Designing an antibody against a helix-turn-helix protein

The target is a helix-turn-helix domain-containing protein from Gammaproteobacteria: MSHDSPLPLRLRQARERKGLSQRRLGLNAGLDELSASPRINHYERGRHAPDYSTLSRLAWVLEVPVAFFYAGEDELADWLLLWQEVPQPVRQQTLAELRAHRDEE

The starting antibody Fv, numbered sequentially along each chain: VH: DVQLQESGPGLVKPSQSLSLTCTVTGYISTDVDLWNWIRQFPGNKLEWMGYIAYNGETFYNPSLKSRISITRDTSKNQFFLQLNSVTTEDTATYYCAIQRYRKSYWGQGTLVTVSA VL: DIVLTQSPTIMSVSPGEKVTLTCSASSSVDGGLFYWYQQKPGSSPKVWIYSTSNLASGVPARFSGSGSGTSYSLTISSMEAEDAASYFCLQQTIPRATFGGGTKLELK

This is the structural model for those sequences.
Amino acid sequence: MSHDSPLPLRLRQARERKGLSQRRLGLNAGLDELSASPRINHYERGRHAPDYSTLSRLAWVLEVPVAFFYAGEDELADWLLLWQEVPQPVRQQTLAELRAHRDEE
Amino acid sequence: DVQLQESGPGLVKPSQSLSLTCTVTGYISTDVDLWNWIRQFPGNKLEWMGYIAYNGETFYNPSLKSRISITRDTSKNQFFLQLNSVTTEDTATYYCAIQRYRKSYWGQGTLVTVSA
Amino acid sequence: DIVLTQSPTIMSVSPGEKVTLTCSASSSVDGGLFYWYQQKPGSSPKVWIYSTSNLASGVPARFSGSGSGTSYSLTISSMEAEDAASYFCLQQTIPRATFGGGTKLELK
Repeated sequence: MSHDSPLPLRLRQARERKGLSQRRLGLNAGLDELSASPRINHYERGRHAPDYSTLSRLAWVLEVPVAFFYAGEDELADWLLLWQEVPQPVRQQTLAELRAHRDEE
Repeated sequence: DVQLQESGPGLVKPSQSLSLTCTVTGYISTDVDLWNWIRQFPGNKLEWMGYIAYNGETFYNPSLKSRISITRDTSKNQFFLQLNSVTTEDTATYYCAIQRYRKSYWGQGTLVTVSA
Repeated sequence: DIVLTQSPTIMSVSPGEKVTLTCSASSSVDGGLFYWYQQKPGSSPKVWIYSTSNLASGVPARFSGSGSGTSYSLTISSMEAEDAASYFCLQQTIPRATFGGGTKLELK
């Protein structure tokens, strides 16, 4: 019935990876003390989606890129986590190789 | 080899505005970066002044209220501090910093003296 | 806002002695958002310990961090001359960050 977004799953995965309760995550991301826990719970149950501003703060606390929340497949999610740690020269080389592969086809 | 460099006038008169530029090189920005200004007073006390986020949203230390403005020019990889109505109590070393989660990159700092 | 209190303002320590720097918070802080910075004269502050107990890259193993809630500490097991610096605690609750007042650690 609900929209089949990966965000609820990815949010819970990232929160559990950091060992945070829903309340602690919300407080760390600047949500009001009274609303922190229920808002995170609603996001993880798929009842509401956070706006970009809220999502960006959650991403910062959870140490994931915003795109991680929209990764539909696990390999892409893992790629996004690794990619943010890649130094600029390696990024440039990787992109050149991927572009060269695309152009061969 | 990320580098941040603060620039602007080192001397400002009371009641005027303080304007600083942070120029960033060797850095690829992301949507989770926080672009901060911090100052350090004589006597070593540090004060977080505020930041601007990727989407242009700003967050300021309440002690600075409406005196502060932080803006960003993504095309030039620069961000800016404006502090209005300065007094001698605003004399400090001003740092710019980019924070990505637990990593931070700081400029060298620039001393701004507010004096008649 | 959360107030971080570091006392004393200056601490003098002999070489080889154990050092414990403390930081008290006015309300509970999540340890994952609690940091220590080291600053030497003429340089900008550097992250020294992140998330309460994790040493930043290049920090000597004689440093450690601990704490939770409202009470945090930085420990040097044996004071060395290069450890003389100012140390600041920081909490980073989004959207706000606050620094402690700092402790200047001097070699006696």

All structures and outcomes here come from comparing computed predictions, not from measurement.

Q: Heavy-chain D31 rests against target V66. Heavy-chain Y101 contacts target W60, E63 and V64, with hydrogen bonds to Q84 and the V64 backbone. Does the variant with D31E and Y101R lose predicted affinity?

A: Yes, predicted affinity falls sharply, and the starting sequence remains the working design. The model cannot place the variant reliably, so no contacts show which replacement is responsible.

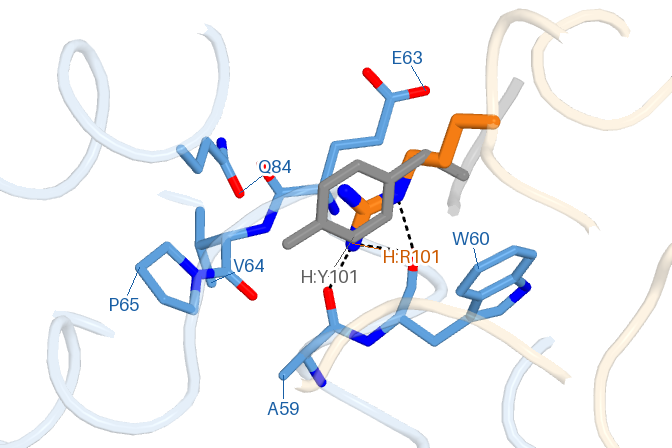
Heavy-chain Y101R near target W60, E63, V64 and Q84, with the old side chain gray, the new one orange and target residues blue. In every panel, a dashed line is a polar contact in that particular model; the text goes by what most predictions agree on, which may be fewer bonds.

Q: Heavy-chain Y54 only grazes target Y52, while heavy-chain Y101 lies against target W60, E63 and V64. Tighter or looser predicted binding after Y54D and Y101V?

A: Tighter in the prediction, and this becomes the working design. D54 makes no lasting contact. V101 gives up the tyrosine's hydrogen bonds but touches target W60, V61 and E63. Heavy-chain V32 now meets target S56 and W60, and heavy-chain Q99 trades packing on W60 for a backbone hydrogen bond. The smaller valine may let neighboring residues settle closer.

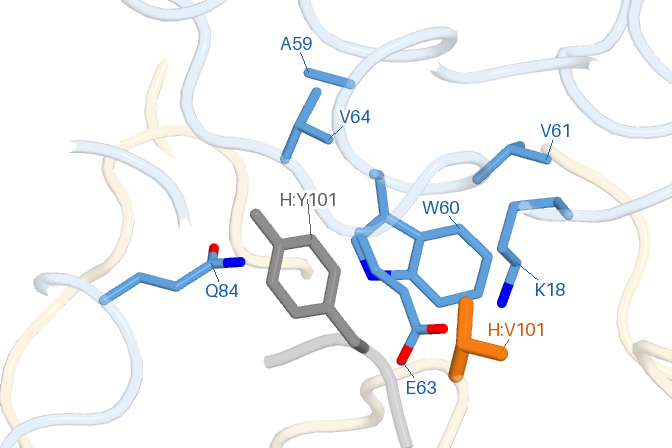
Heavy-chain Y101V near target W60, V61 and E63.

Q: Heavy-chain I28 leans on target Q88, and heavy-chain V32 on target S56 and W60. Is I28D with V32H deleterious to predicted binding?

A: Yes, it is predicted to be severely deleterious, with no dependable binding arrangement. Histidine may be too large for the space beside target W60, though the aspartate could also contribute.

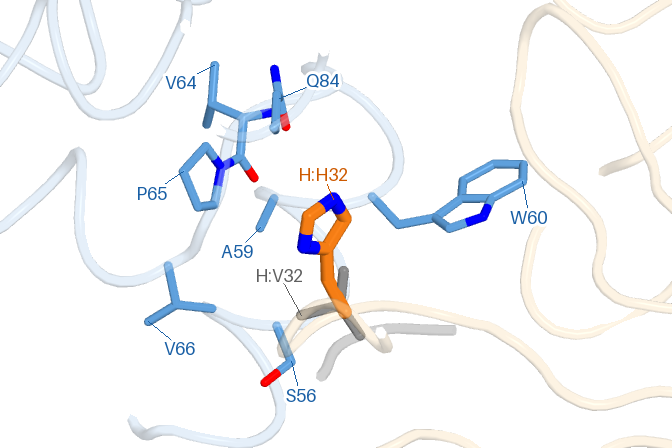
Heavy-chain V32H near target S56, A59 and W60.

Q: Heavy-chain N55 touches target Y52, and heavy-chain V32 still sits against target S56 and W60. With V32T and N55L, would the binder be expected to hold on more firmly?

A: No, much less firmly in the model, which finds no convincing complex. Threonine is about the size of valine, so its polarity may matter, but the leucine could equally be responsible.

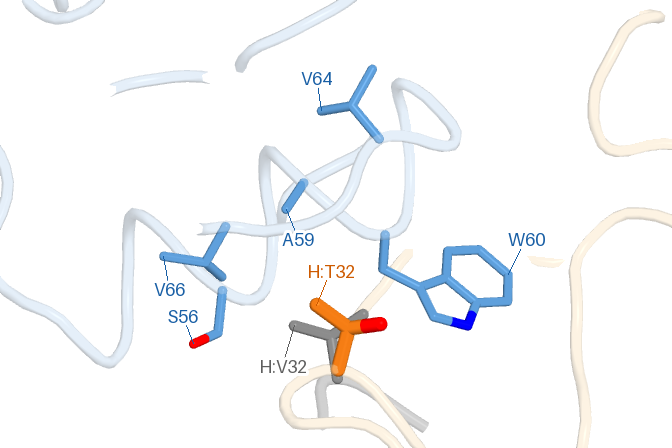
Heavy-chain V32T near target S56 and W60.

Q: Heavy-chain E57 hydrogen-bonds to target S53. Light-chain I94 contacts target A29, R57 and W60, and its backbone bonds to those of target N28 and G30. Does the variant with E57P and I94V lose predicted affinity?

A: Yes, predicted affinity is lost. V94 keeps the same contacts, whereas P57 merely brushes target S53. The proline, whose side chain cannot hydrogen-bond, is the likelier cause.

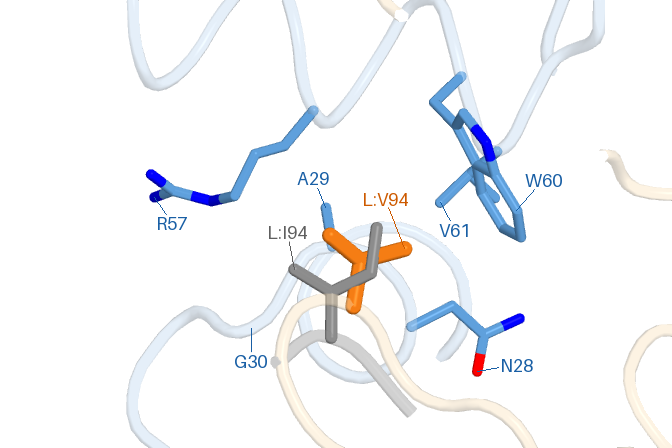
Light-chain I94V near target A29, R57 and W60.

Q: Heavy-chain I28 contacts target Q88, and heavy-chain R102 forms a salt bridge with target E63. Tighter or looser predicted binding after I28E and R102Y?

A: Far looser as modelled, with no reliable placement. Tyrosine lacks the positive charge that pairs with target E63, which may explain part of the loss.

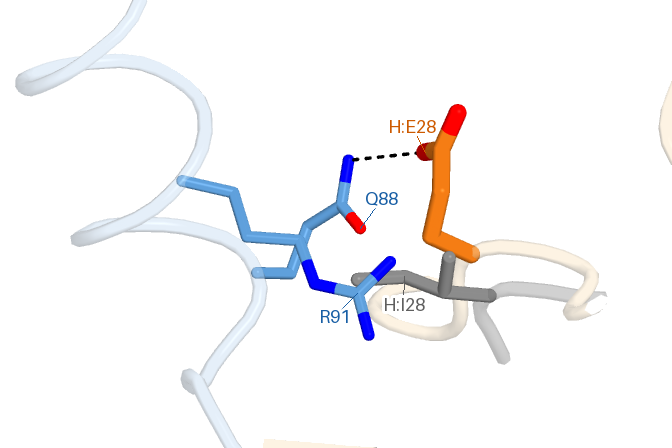
Heavy-chain I28E near target Q88 and R91.

Q: Light-chain D30 makes a salt bridge with target R24 and a hydrogen bond to target N28, which light-chain T93 just reaches. Is D30S with T93N deleterious to predicted binding?

A: Yes, the predicted damage is large, and the binder's position becomes uncertain. Losing the negative charge facing target R24 is a plausible cause, although the two replacements cannot be separated.

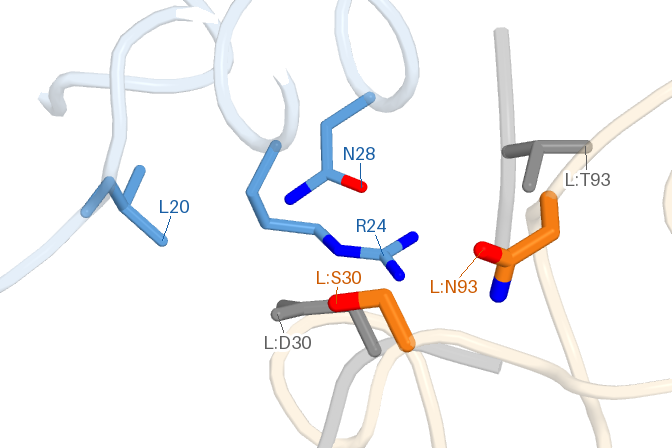
Light-chain D30S and T93N, laid onto the earlier pose near target R24 and N28.

Q: Heavy-chain A53 and light-chain G32 make no consistent contact. Heavy-chain N55 touches target Y52, and heavy-chain V101 touches target W60, V61 and E63. With A53L, G32L, N55S and V101R, would the binder be expected to hold on more firmly?

A: Yes, more firmly by prediction, and all four enter the working design. Heavy-chain L53 reaches target R57, light-chain L32 reaches target L20, and heavy-chain S55 stays against target Y52. Heavy-chain R101 lies on target W60, forms a salt bridge with E63 and hydrogen-bonds to the V61 backbone, despite the nearby positive charge of target K18. Heavy-chain E57 and F59 also close on target R57, while light-chain I94 loses its bond to target G30. Added nonpolar contact and charge pairing probably share the credit. Since arginine fits at heavy-chain position 101 here, the first variant's loss may reflect D31E or the different surroundings.

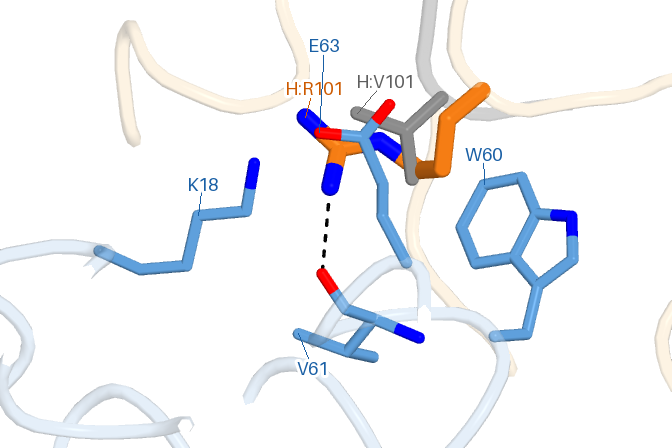
Heavy-chain V101R near target K18, W60, V61 and E63.

Q: Heavy-chain F59 contacts target R57, heavy-chain Q99 and light-chain Q92 engage target W60, and light-chain D30 holds target R24 and N28. Does the variant with F59Y, Q99W, Q92Y and D30Y lose predicted affinity?

A: Yes, much predicted affinity is lost, and no trustworthy complex emerges. The large rings may crowd target W60, and D30Y removes a salt-bridging charge.

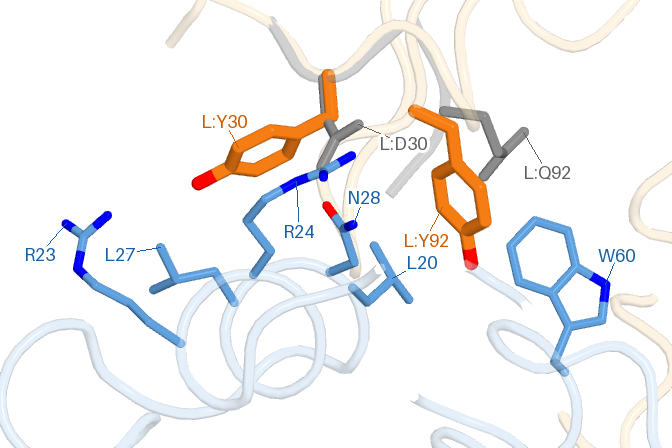
Light-chain D30Y and Q92Y, laid onto the earlier pose near target R24, N28 and W60.

Q: Heavy-chain E57 now forms a salt bridge with target R57, and light-chain I94 nestles among target N28, A29, R57 and W60. Tighter or looser predicted binding after E57R and I94T?

A: Much looser in the prediction. The new arginine hydrogen-bonds to target S53 instead, and heavy-chain F59 loses target R57. T94 only skims target L27, N28 and R57, without the backbone bond to N28. Reversing a paired charge and making a packed position polar probably both hurt.

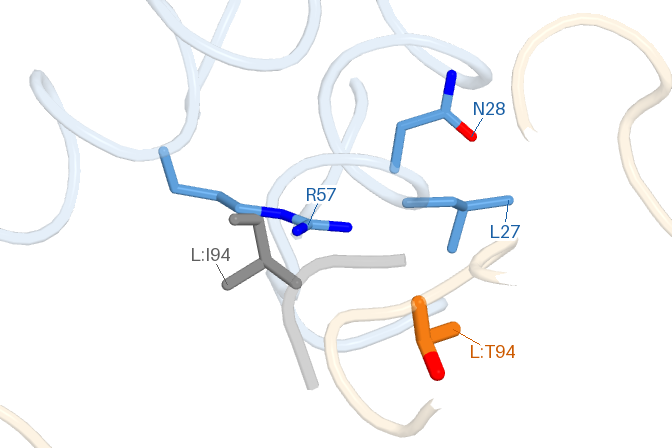
Light-chain I94T near target L27, N28 and R57, with the old binder laid onto the new pose.

Q: Heavy-chain L53 rests on target R57, as does light-chain I94, which also contacts target N28, A29 and W60. Is L53E with I94F deleterious to predicted binding?

A: No, it is predicted to be roughly neutral, and the working design stays unchanged. E53 hydrogen-bonds to target S53 and forms a salt bridge with target R57, on which heavy-chain E57 and F59 no longer pack. F94 keeps target A29, R57 and W60 but loses the backbone bond to N28. Gains and losses appear to cancel.

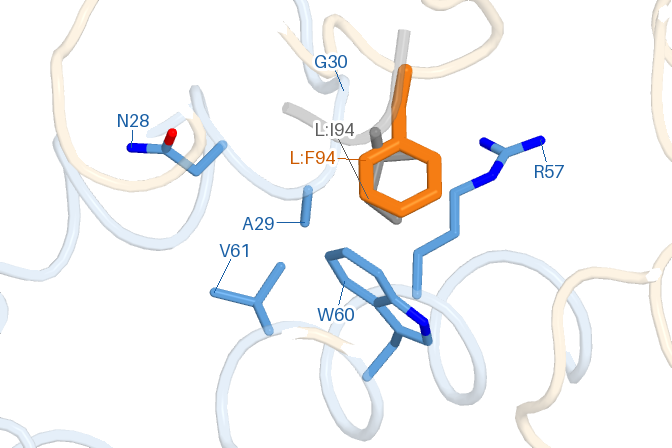
Light-chain I94F near target A29, R57 and W60.

Q: Heavy-chain I28 touches target Q88, and heavy-chain D31 touches target V66. With I28Q and D31S, would the binder be expected to hold on more firmly?

A: Yes, a firmer hold is predicted, and both replacements are carried forward. Q28 scarcely reaches target R91, but S31 hydrogen-bonds to target Q84 and the V64 backbone. Heavy-chain T30 also gains contact with target R91. The small hydroxyl side chain seems to suit this polar spot, though I28Q may contribute.

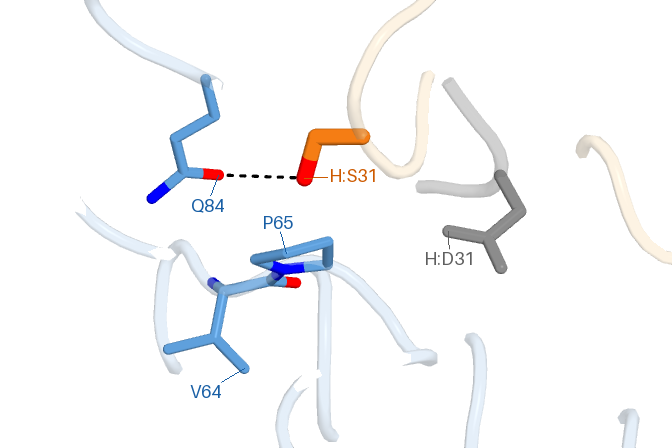
Heavy-chain D31S near target V64, P65 and Q84, with the old binder laid onto the new pose.

Q: Heavy-chain S55 sits against target Y52, and light-chain D30 pairs with target R24 and N28. Does the variant with S55M and D30N lose predicted affinity?

A: Yes, predicted affinity drops steeply, leaving no clear binding arrangement. Asparagine keeps aspartate's shape without its charge, which again suggests that the salt bridge matters, but methionine's bulk could also interfere.

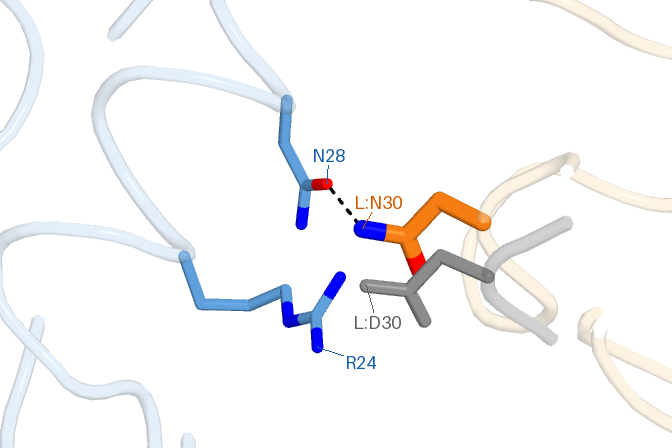
Light-chain D30N near target R24 and N28.

Q: Heavy-chain S31 hydrogen-bonds to target V64 and Q84, and light-chain P95 grazes target G30. Tighter or looser predicted binding after S31N and P95S?

A: Looser, as computed. N31 loses those bonds and only brushes target Y52, S56 and V66, while S95 has no stable contact. Asparagine can hydrogen-bond too, so its size or geometry may be the difficulty.

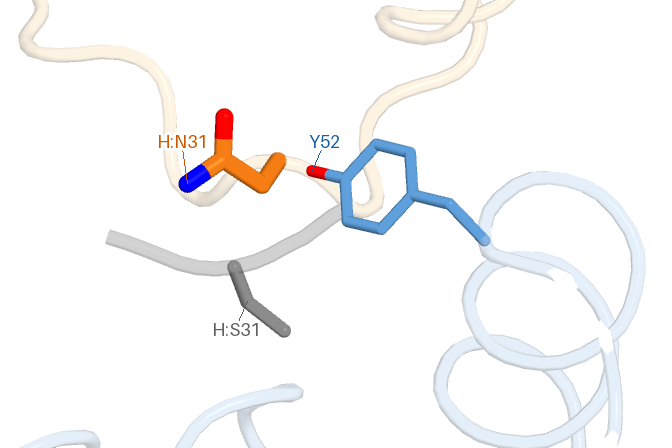
Heavy-chain S31N near target Y52, with the old binder laid onto the new pose.

Q: Heavy-chain L34 lies on target W60, and heavy-chain E57 pairs with target R57. Is L34N with E57D deleterious to predicted binding?

A: Yes, strongly so in the model. N34 still touches target W60, but D57 exchanges the salt bridge for a hydrogen bond to target S53. Heavy-chain S31 also shifts its bonding from target V64 and Q84 to the V66 backbone. Aspartate may be too short, and asparagine too polar for the tryptophan ring.

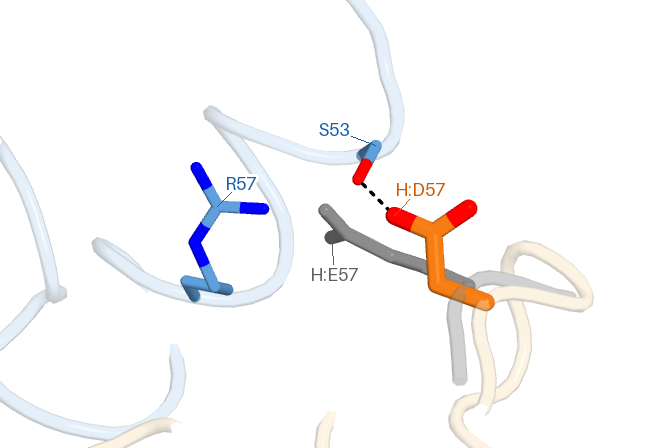
Heavy-chain E57D near target S53 and R57.

The best design overall carries heavy-chain I28Q, D31S, A53L, Y54D, N55S and Y101R, plus light-chain G32L. It has a confidently modelled interface and is predicted to bind far better than the start: VH: DVQLQESGPGLVKPSQSLSLTCTVTGYQSTSVDLWNWIRQFPGNKLEWMGYILDSGETFYNPSLKSRISITRDTSKNQFFLQLNSVTTEDTATYYCAIQRRRKSYWGQGTLVTVSA VL: DIVLTQSPTIMSVSPGEKVTLTCSASSSVDGLLFYWYQQKPGSSPKVWIYSTSNLASGVPARFSGSGSGTSYSLTISSMEAEDAASYFCLQQTIPRATFGGGTKLELK

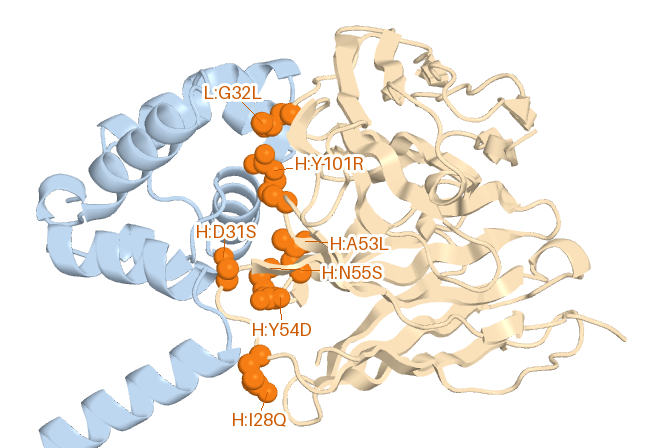
The final complex, with the target pale blue, the binder pale orange and side chains that differ from the start as orange spheres.

The predictions favor nonpolar side chains around target W60 and R57, supplied by heavy-chain V32, L34, L53 and F59 and light-chain L33 and I94, with light-chain L32 covering target L20. They also favor complementary charges: heavy-chain R101 and R102 for target E63, heavy-chain E57 for target R57, and light-chain D30 for target R24. A small hydrogen-bonding residue at heavy-chain position 31 suits target V64 and Q84.

They disfavor removing those charges, shortening heavy-chain E57, putting leucine or methionine at heavy-chain position 55, and making the nonpolar contacts with target W60 polar. Because every variant combines replacements, each of these preferences remains an inference.